Side-chain substitutions in a minibinder against a DUF3828 protein

The target was a DUF3828 domain-containing protein from Bacteroidota.

Target sequence: MMKQIFFYLSMLLFFSSCNVNNKTSAENEINSKIDSLFKDYDFTSTAIYSTDLRNLLNEAIGMAKADAERILRSDHPTDKPRTMEDLTFTGVLDGTKQKVKKIAITGNTAEAIVEIEASEAESEGKIYPAVIWETKVQLINENGWKIDNIIYTDKPTYKNQIKYFISETKKEFTEK

Starting binder sequence: MTQREQASLLSNIKRQASRMYDEELEEFIAELEQEIEESDEDNPALRQGYYQARLLYKRRQAR

Predicted complex (target, then binder):
Amino acid sequence: MMKQIFFYLSMLLFFSSCNVNNKTSAENEINSKIDSLFKDYDFTSTAIYSTDLRNLLNEAIGMAKADAERILRSDHPTDKPRTMEDLTFTGVLDGTKQKVKKIAITGNTAEAIVEIEASEAESEGKIYPAVIWETKVQLINENGWKIDNIIYTDKPTYKNQIKYFISETKKEFTEK
Amino acid sequence: MTQREQASLLSNIKRQASRMYDEELEEFIAELEQEIEESDEDNPALRQGYYQARLLYKRRQAR
């Protein structure tokens, strides 16, 4: 009886101390990484990505370069190669804003709910209205928080889309 | 149209456009414009998708 009460009291004190400090610091780092993600237009900020995601992105970049070289040597050198523009995670080219709505941290993983806006645009006297939605950014702690994946509700995950791009681009090399 | 459905439509328009050669993309943009003109309902995601497709086409022409 006393032994069990002693263990419960010890666990309570330990838990309270850790939650306050770790949560604030981790959330600040996660916010910073998500901000960097939205600024990485050309996929060159590789340090923000997890090992797994970085490896996939590097392979996709290599495939895009190889496809461009293949086309230049082909009978149709003016054809457009597959480009990394297909792999923008927001699905928009310009005018994207973001707001992190919520961060949930579980051990070495985290999930952020991010509100994304394709901002209103005016072009040639016409107004193109804003479109707003949410997505989930997954992070993993690998000596610092890293972007690991993006989860959509109605289409394949960001990693799966990158894998699809690699796979489909490889087919161009085998079916010449 | 729900927020999720709007995001899906916009994303699908961009995906389709990005995979098209320039002549196909020009035709796709015209189809989007016609759909907007013929629709009785305002569709913000369709209009934004049309703008994004035109922006892609302009960027390709400038390269």
């Amino acid at each position: 009886m006393m032994k069990q009460i002693f263990f419960y009291l010890s666990m309570l004190l330990f838990f309270s101390s850790c939650n306050v400090n770790n949560k604030t610091s981790a959330e600040n780092e996660i916010n910073s990484k998500i901000d960097s993600l939205f600024k990485d237009y050309d996929f060159t900020s590789t340090a923000i990505y997890s090992t797994d995601l970085r490896n996939l992105l590097n392979e996709a970049i290599g495939m895009a370069k190889a496809d461009a070289e293949r086309i230049l040597r082909s009978d149709h050198p003016t054809d457009k190669p597959r480009t990394m523009e297909d792999l923008t995670f927001t699905g928009v080219l310009d005018g994207t804003k973001q707001k992190v709505k919520k961060i949930a941290i579980t051990g070495n993983t985290a999930e952020a709910i991010v509100e994304i806006e394709a901002s209103e645009a005016e072009s040639e006297g016409k107004i193109y209205p804003a479109v707003i939605w949410e997505t989930k950014v997954q992070l993993i702690n690998e000596n610092g928080w890293k972007i690991d994946n993006i989860i959509y509700t109605d289409k394949p995950t960001y990693k799966n889309q990158i894998k699809y791009f690699i796979s489909e681009t490889k087919k161009e090399f085998t079916e010449k | 149209m729900t927020q999720r459905e709007q995001a899906s439509l916009l994303s699908n328009i961009k995906r389709q456009a990005s995979r098209m050669y320039d002549e196909e993309l020009e035709e796709f943009i015209a189809e989007l414009e016609q759909e907007i003109e013929e629709s009785d309902e305002d569709n913000p995601a369709l209009r934004q998708g049309y703008y994004q497709a035109r922006l892609l086409y302009k960027r390709r022409q400038a390269r």

All structures and binding changes came from computational predictions for each variant, and none was measured.

The first trial put tyrosine in place of the binder's Arg47, asparagine in place of Gln48 and phenylalanine in place of Tyr51. Together they were expected to reduce affinity greatly relative to the starting design, which remained the template. Arg47 had hydrogen-bonded to the target backbone at Ile127, and Gln48 at Ala118, Ser119 and Pro129, while Tyr51 lay against target Ala121, Ser123 and Tyr128. The shorter asparagine may have missed its backbone partners, but the variant could not be placed reliably.

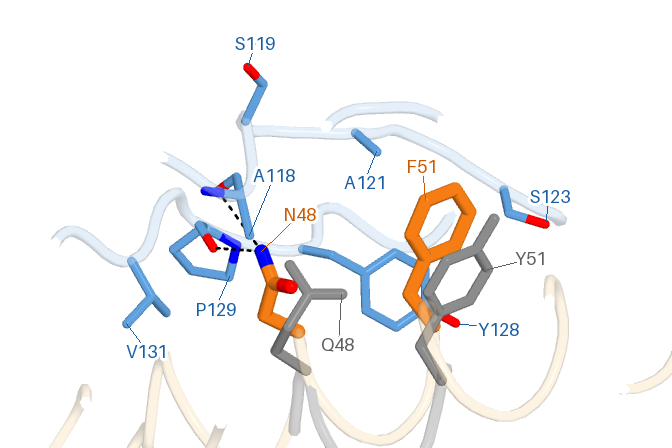
Asparagine replaces binder Gln48 and phenylalanine replaces Tyr51 near target Ala118, Tyr128 and Pro129, with old side chains gray, new ones orange and target residues blue. Each close-up shows one of several predicted models, with close polar atoms joined by dashes; the text goes by what most predictions agree on, which may be fewer bonds.

Tyrosine in place of Glu33, with asparagine in place of Gln52, was predicted to weaken binding sharply. Glu33 had only grazed the target, whereas Gln52 touched target Val92 and hydrogen-bonded to the Leu93 backbone. Shortening that amide seemed the likelier cause, although the new binding geometry was uncertain.

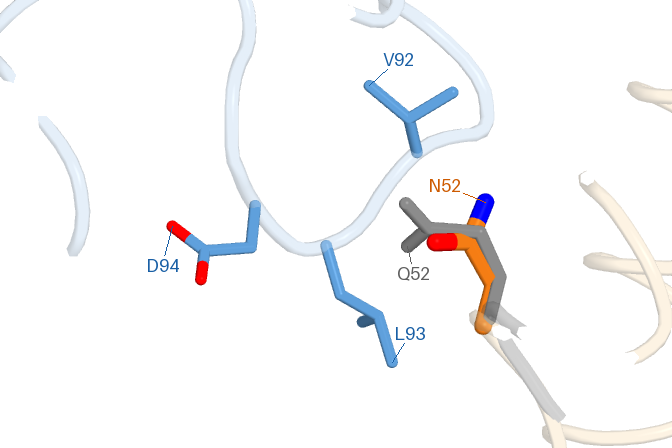
Asparagine replaces binder Gln52 near target Val92, Leu93 and Asp94, overlaid on the template's pose.

With glutamine in place of Arg19 and tyrosine in place of Arg59, expected affinity fell steeply. Arg19 had been marginal to the interface, but Arg59 formed a salt bridge with target Asp94 that neutral tyrosine could not reproduce. No dependable complex emerged to confirm this explanation.

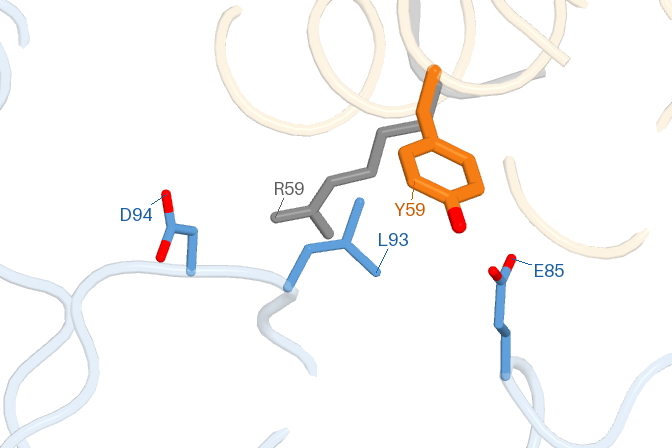
Tyrosine replaces binder Arg59 near target Glu85, Leu93 and Asp94, overlaid on the template's pose.

Leucine in place of Gln6 and glutamine in place of Arg59 were expected to reduce affinity severely. Gln6 had merely brushed target Val131, and the variant's placement was again unresolved. Sharing the loss of Arg59 with the preceding trial suggested that this long, cationic side chain mattered.

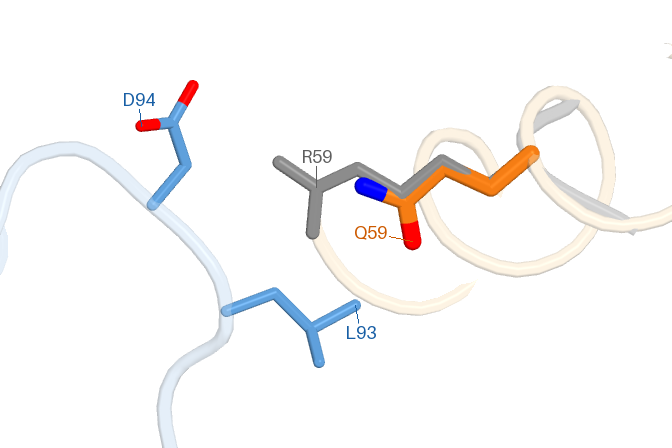
Glutamine replaces binder Arg59 near target Leu93 and Asp94, overlaid on the template's pose.

Methionine in place of Lys14 and lysine in place of Arg54 were expected to enhance affinity, and both entered the template. Lys14 had hydrogen-bonded to target Thr88 and the Glu85 backbone and touched Gly91 and Leu93; methionine kept the Gly91 contact. Lys54 largely gave up arginine's bonds to target Glu124 and Tyr128. Elsewhere, binder Tyr21 gained hydrogen bonds to target Asp67 and Arg82. Methionine may have avoided the cost of burying a charge, but neither substitution was tested alone.

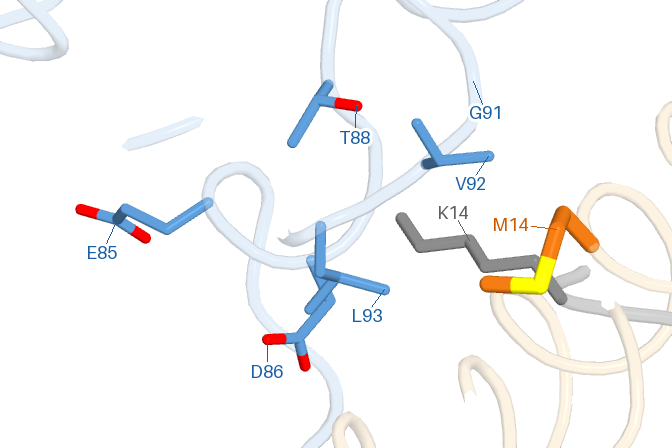
Methionine replaces binder Lys14 near target Glu85, Thr88, Gly91 and Leu93.

Aspartate in place of Tyr51, with alanine in place of Arg59, brought a large predicted loss of affinity. In the template, Tyr51 met target Ala121, Ser123 and Tyr128, and Arg59 now leaned on target Leu93. The smaller replacements probably sacrificed that packing, though the binder's position could not be established.

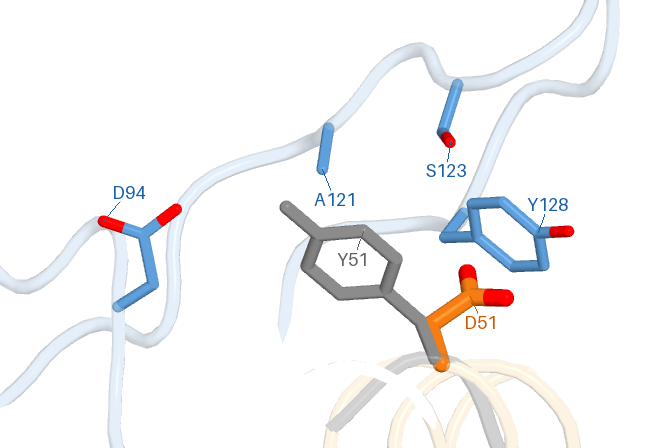
Aspartate replaces binder Tyr51 near target Asp94, Ala121 and Tyr128, overlaid on the template's pose.

The next trial put arginine in place of Gln3 and threonine in place of Ser18. Expected affinity rose, and both were carried forward. Arg3 stayed against target Ile132 but exchanged a hydrogen bond to its backbone for a salt bridge with target Glu115. Threonine, larger by a methyl group, settled against target Asp86, which serine had scarcely reached. Either gain might have offset the hydrogen bonds lost by binder Ser11 and Tyr21.

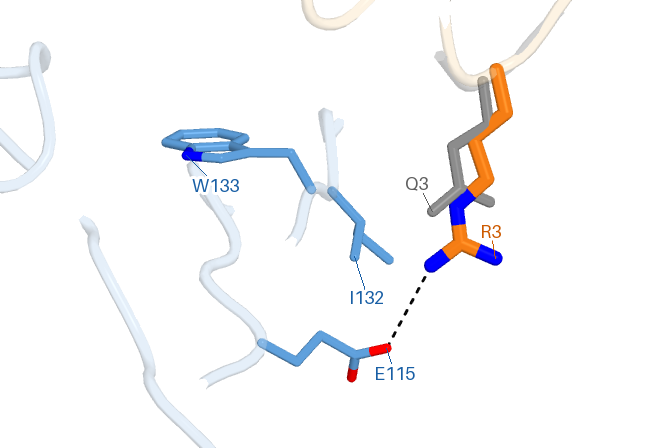
Arginine replaces binder Gln3 near target Glu115, Ile132 and Trp133.

Valine in place of Ala7 and tryptophan in place of Tyr21 were expected to reduce affinity. Valine preserved alanine's contact with target Trp133, but tryptophan only skimmed target Pro81 and Arg82, where tyrosine had rested. The larger ring perhaps fitted this loop poorly. Binder Arg63 also lost its salt bridge to target Asp86.

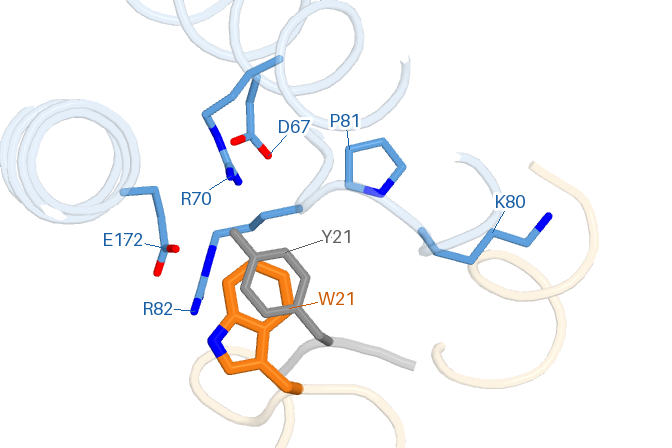
Tryptophan replaces binder Tyr21 near target Lys80, Pro81 and Arg82.

Leucine in place of Ser11, phenylalanine in place of Gln48 and asparagine in place of Arg63 lowered predicted affinity greatly. Leu11 reached target Gly91 and Trp133, and Phe48 lay among target Ala118, Tyr128, Pro129 and Val131. However, Gln48's hydrogen bonds to the target backbone vanished, as did Arg63's links to target Thr83, Glu85 and Asp86. Added nonpolar contact apparently could not repay these polar losses.

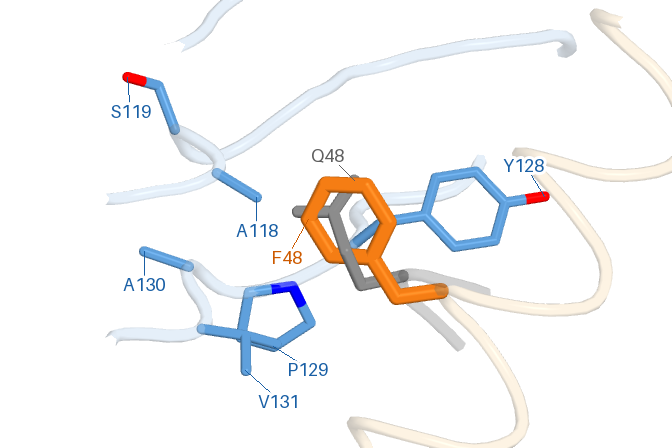
Phenylalanine replaces binder Gln48 near target Ala118, Tyr128, Pro129 and Val131.

Threonine in place of Gln48 and lysine in place of Arg63 were expected to reduce affinity. The short threonine kept the hydrogen bond to target Pro129 but lost those to Ala118 and Ser119. Lys63 made no lasting contact, suggesting that charge alone could not replace arginine's branched hydrogen-bonding group.

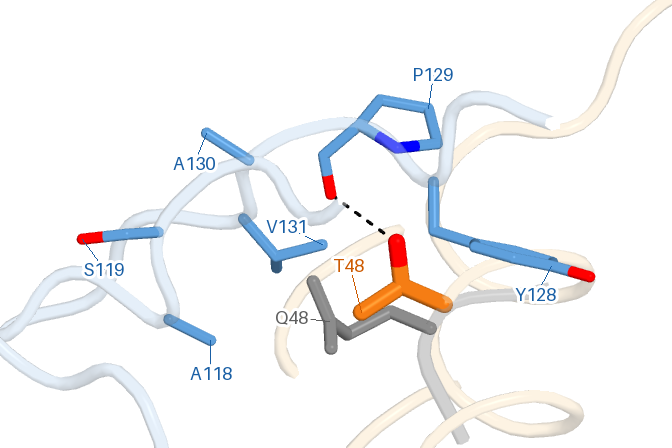
Threonine replaces binder Gln48 near target Ala118, Ser119 and Pro129.

Glutamate in place of both Leu9 and Lys58, with glycine in place of Ala45, was expected to enhance affinity, and this variant became the template. Binder positions 9 and 58 had no persistent target contact before or after, and position 45 still only brushed target Val131. The contacts did not explain the gain.

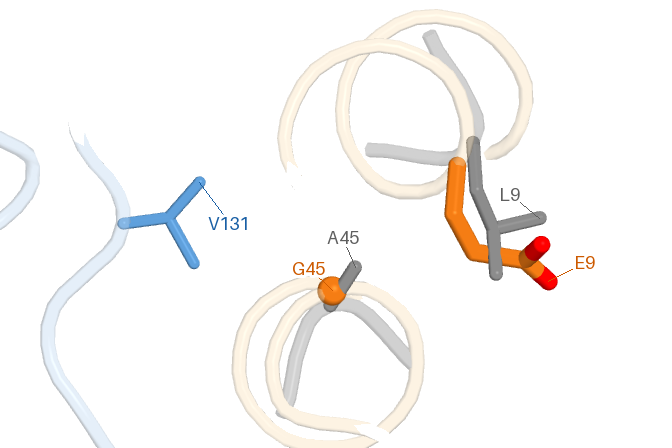
Glycine replaces binder Ala45 and glutamate replaces Leu9, shown with target Val131.

Glutamate in place of Arg4, asparagine in place of Arg47 and phenylalanine in place of Tyr50 left expected affinity about level, so the template stood. Position 4 was peripheral, and Phe50 held its place on target Tyr128 without a hydroxyl. Asn47 lost the hydrogen bond to target Ile127, which was either dispensable or perhaps offset by binder Arg59 regaining its bridge to target Asp94.

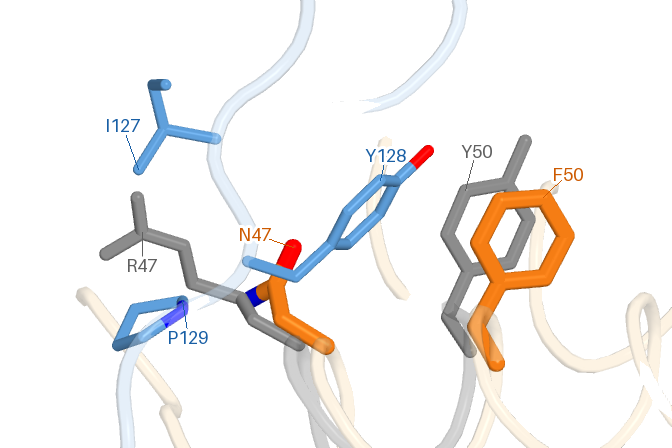
Asparagine replaces binder Arg47 and phenylalanine replaces Tyr50 near target Ile127, Tyr128 and Pro129.

Alanine in place of Leu10 and glutamate in place of Leu56 were expected to reduce affinity sharply. Leu10 had spanned target Val92, Val131 and Trp133, whereas alanine reached only Val131. Glu56 traded packing on target Leu93 for a negative charge near target Asp86. Lost hydrophobic contact and repulsion could both have contributed, and binder Arg60 and Arg63 lost polar bonds as well.

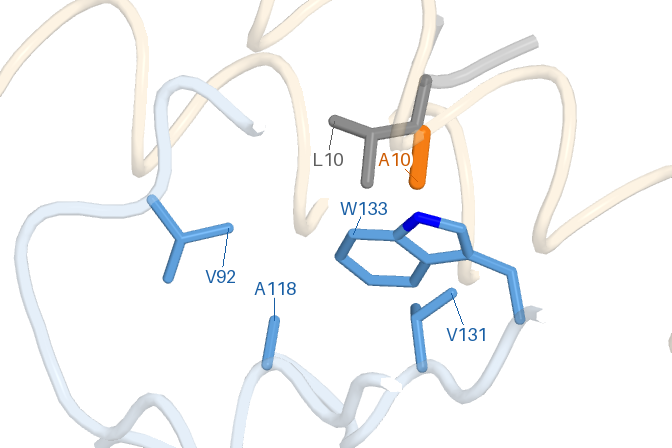
Alanine replaces binder Leu10 near target Val92, Val131 and Trp133.

Tryptophan in place of each of Asp22, Arg47 and Leu55 made little difference to predicted affinity and was not retained. Position 22 shifted from target Lys80 to a hydrogen bond with Asp79. Trp47 covered target Lys126, Tyr128 and Pro129 without bonding to Ile127, and Trp55 added a hydrogen bond to target Asp94. Binder Arg59 left target Leu93, so gains and losses may have cancelled.

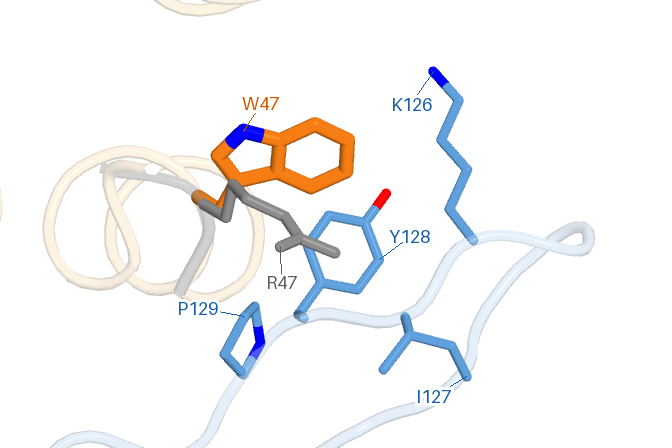
Tryptophan replaces binder Arg47 near target Lys126, Tyr128 and Pro129.

With histidine in place of Leu10 and isoleucine in place of Leu56, expected affinity was essentially unchanged, and the template was kept. Histidine retained only target Trp133 among leucine's partners, while isoleucine preserved the nonpolar contact with target Leu93. Binder Gln48 recovered a hydrogen bond to target Ala118, possibly compensating.

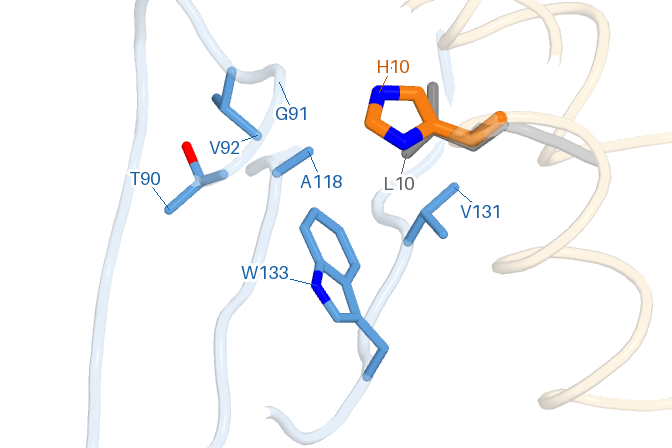
Histidine replaces binder Leu10 near target Val92, Val131 and Trp133.

Tryptophan in place of Leu10 and leucine in place of Arg47 were expected to reduce affinity. Trp10 gained target Gly91 but lost Val131, and Leu47 touched target Pro129 without bonding to Ile127. Since Arg47 had been replaced in other variants without net cost, excess bulk at position 10 was a plausible cause.

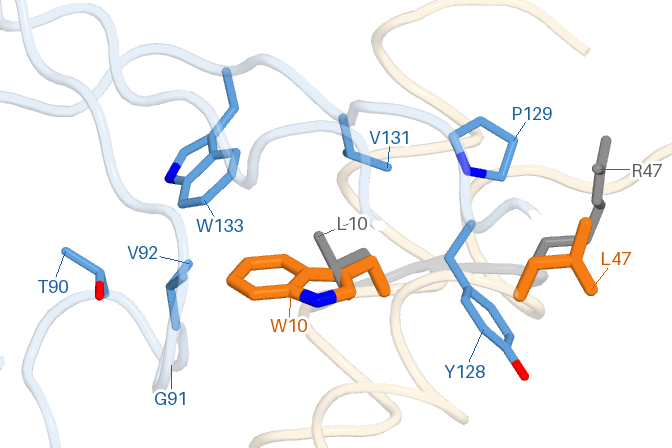
Tryptophan replaces binder Leu10 and leucine replaces Arg47 near target Gly91, Pro129, Val131 and Trp133.

The best design overall carried Arg3, Glu9, Met14, Thr18, Gly45, Lys54 and Glu58, and was predicted to bind far more strongly than the starting design.

Final binder sequence: MTRREQASELSNIMRQATRMYDEELEEFIAELEQEIEESDEDNPGLRQGYYQAKLLYERRQAR

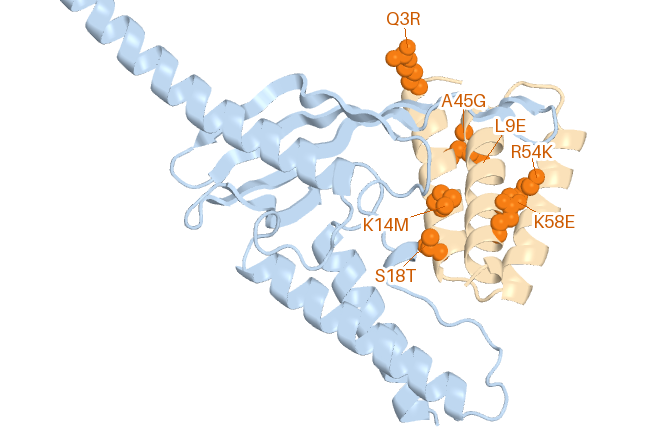
The final complex has the target in pale blue and the binder in pale orange, with side chains that differ from the start as orange spheres.

The predictions favored an interface carried mainly by the binder's first and third helices, though each position's role was inferred from combined substitutions. Nonpolar contact came from a medium-sized residue at position 10 against target Trp133, methionine at 14 against Gly91, aromatic rings at 50 and 51 against Tyr128, and hydrophobic residues at 55 and 56 against Leu93. Around these, the predictions favored glutamines at 48 and 52, long enough to reach the target backbone, and arginines at 59, 60 and 63 near the target's acidic Asp94, Asp86 and Glu85. Position 47 appeared more permissive. The changes to avoid were shortening those glutamines, removing Arg59 or Arg63, putting acidic residues at 51 or 56, and making position 10 very small or very large.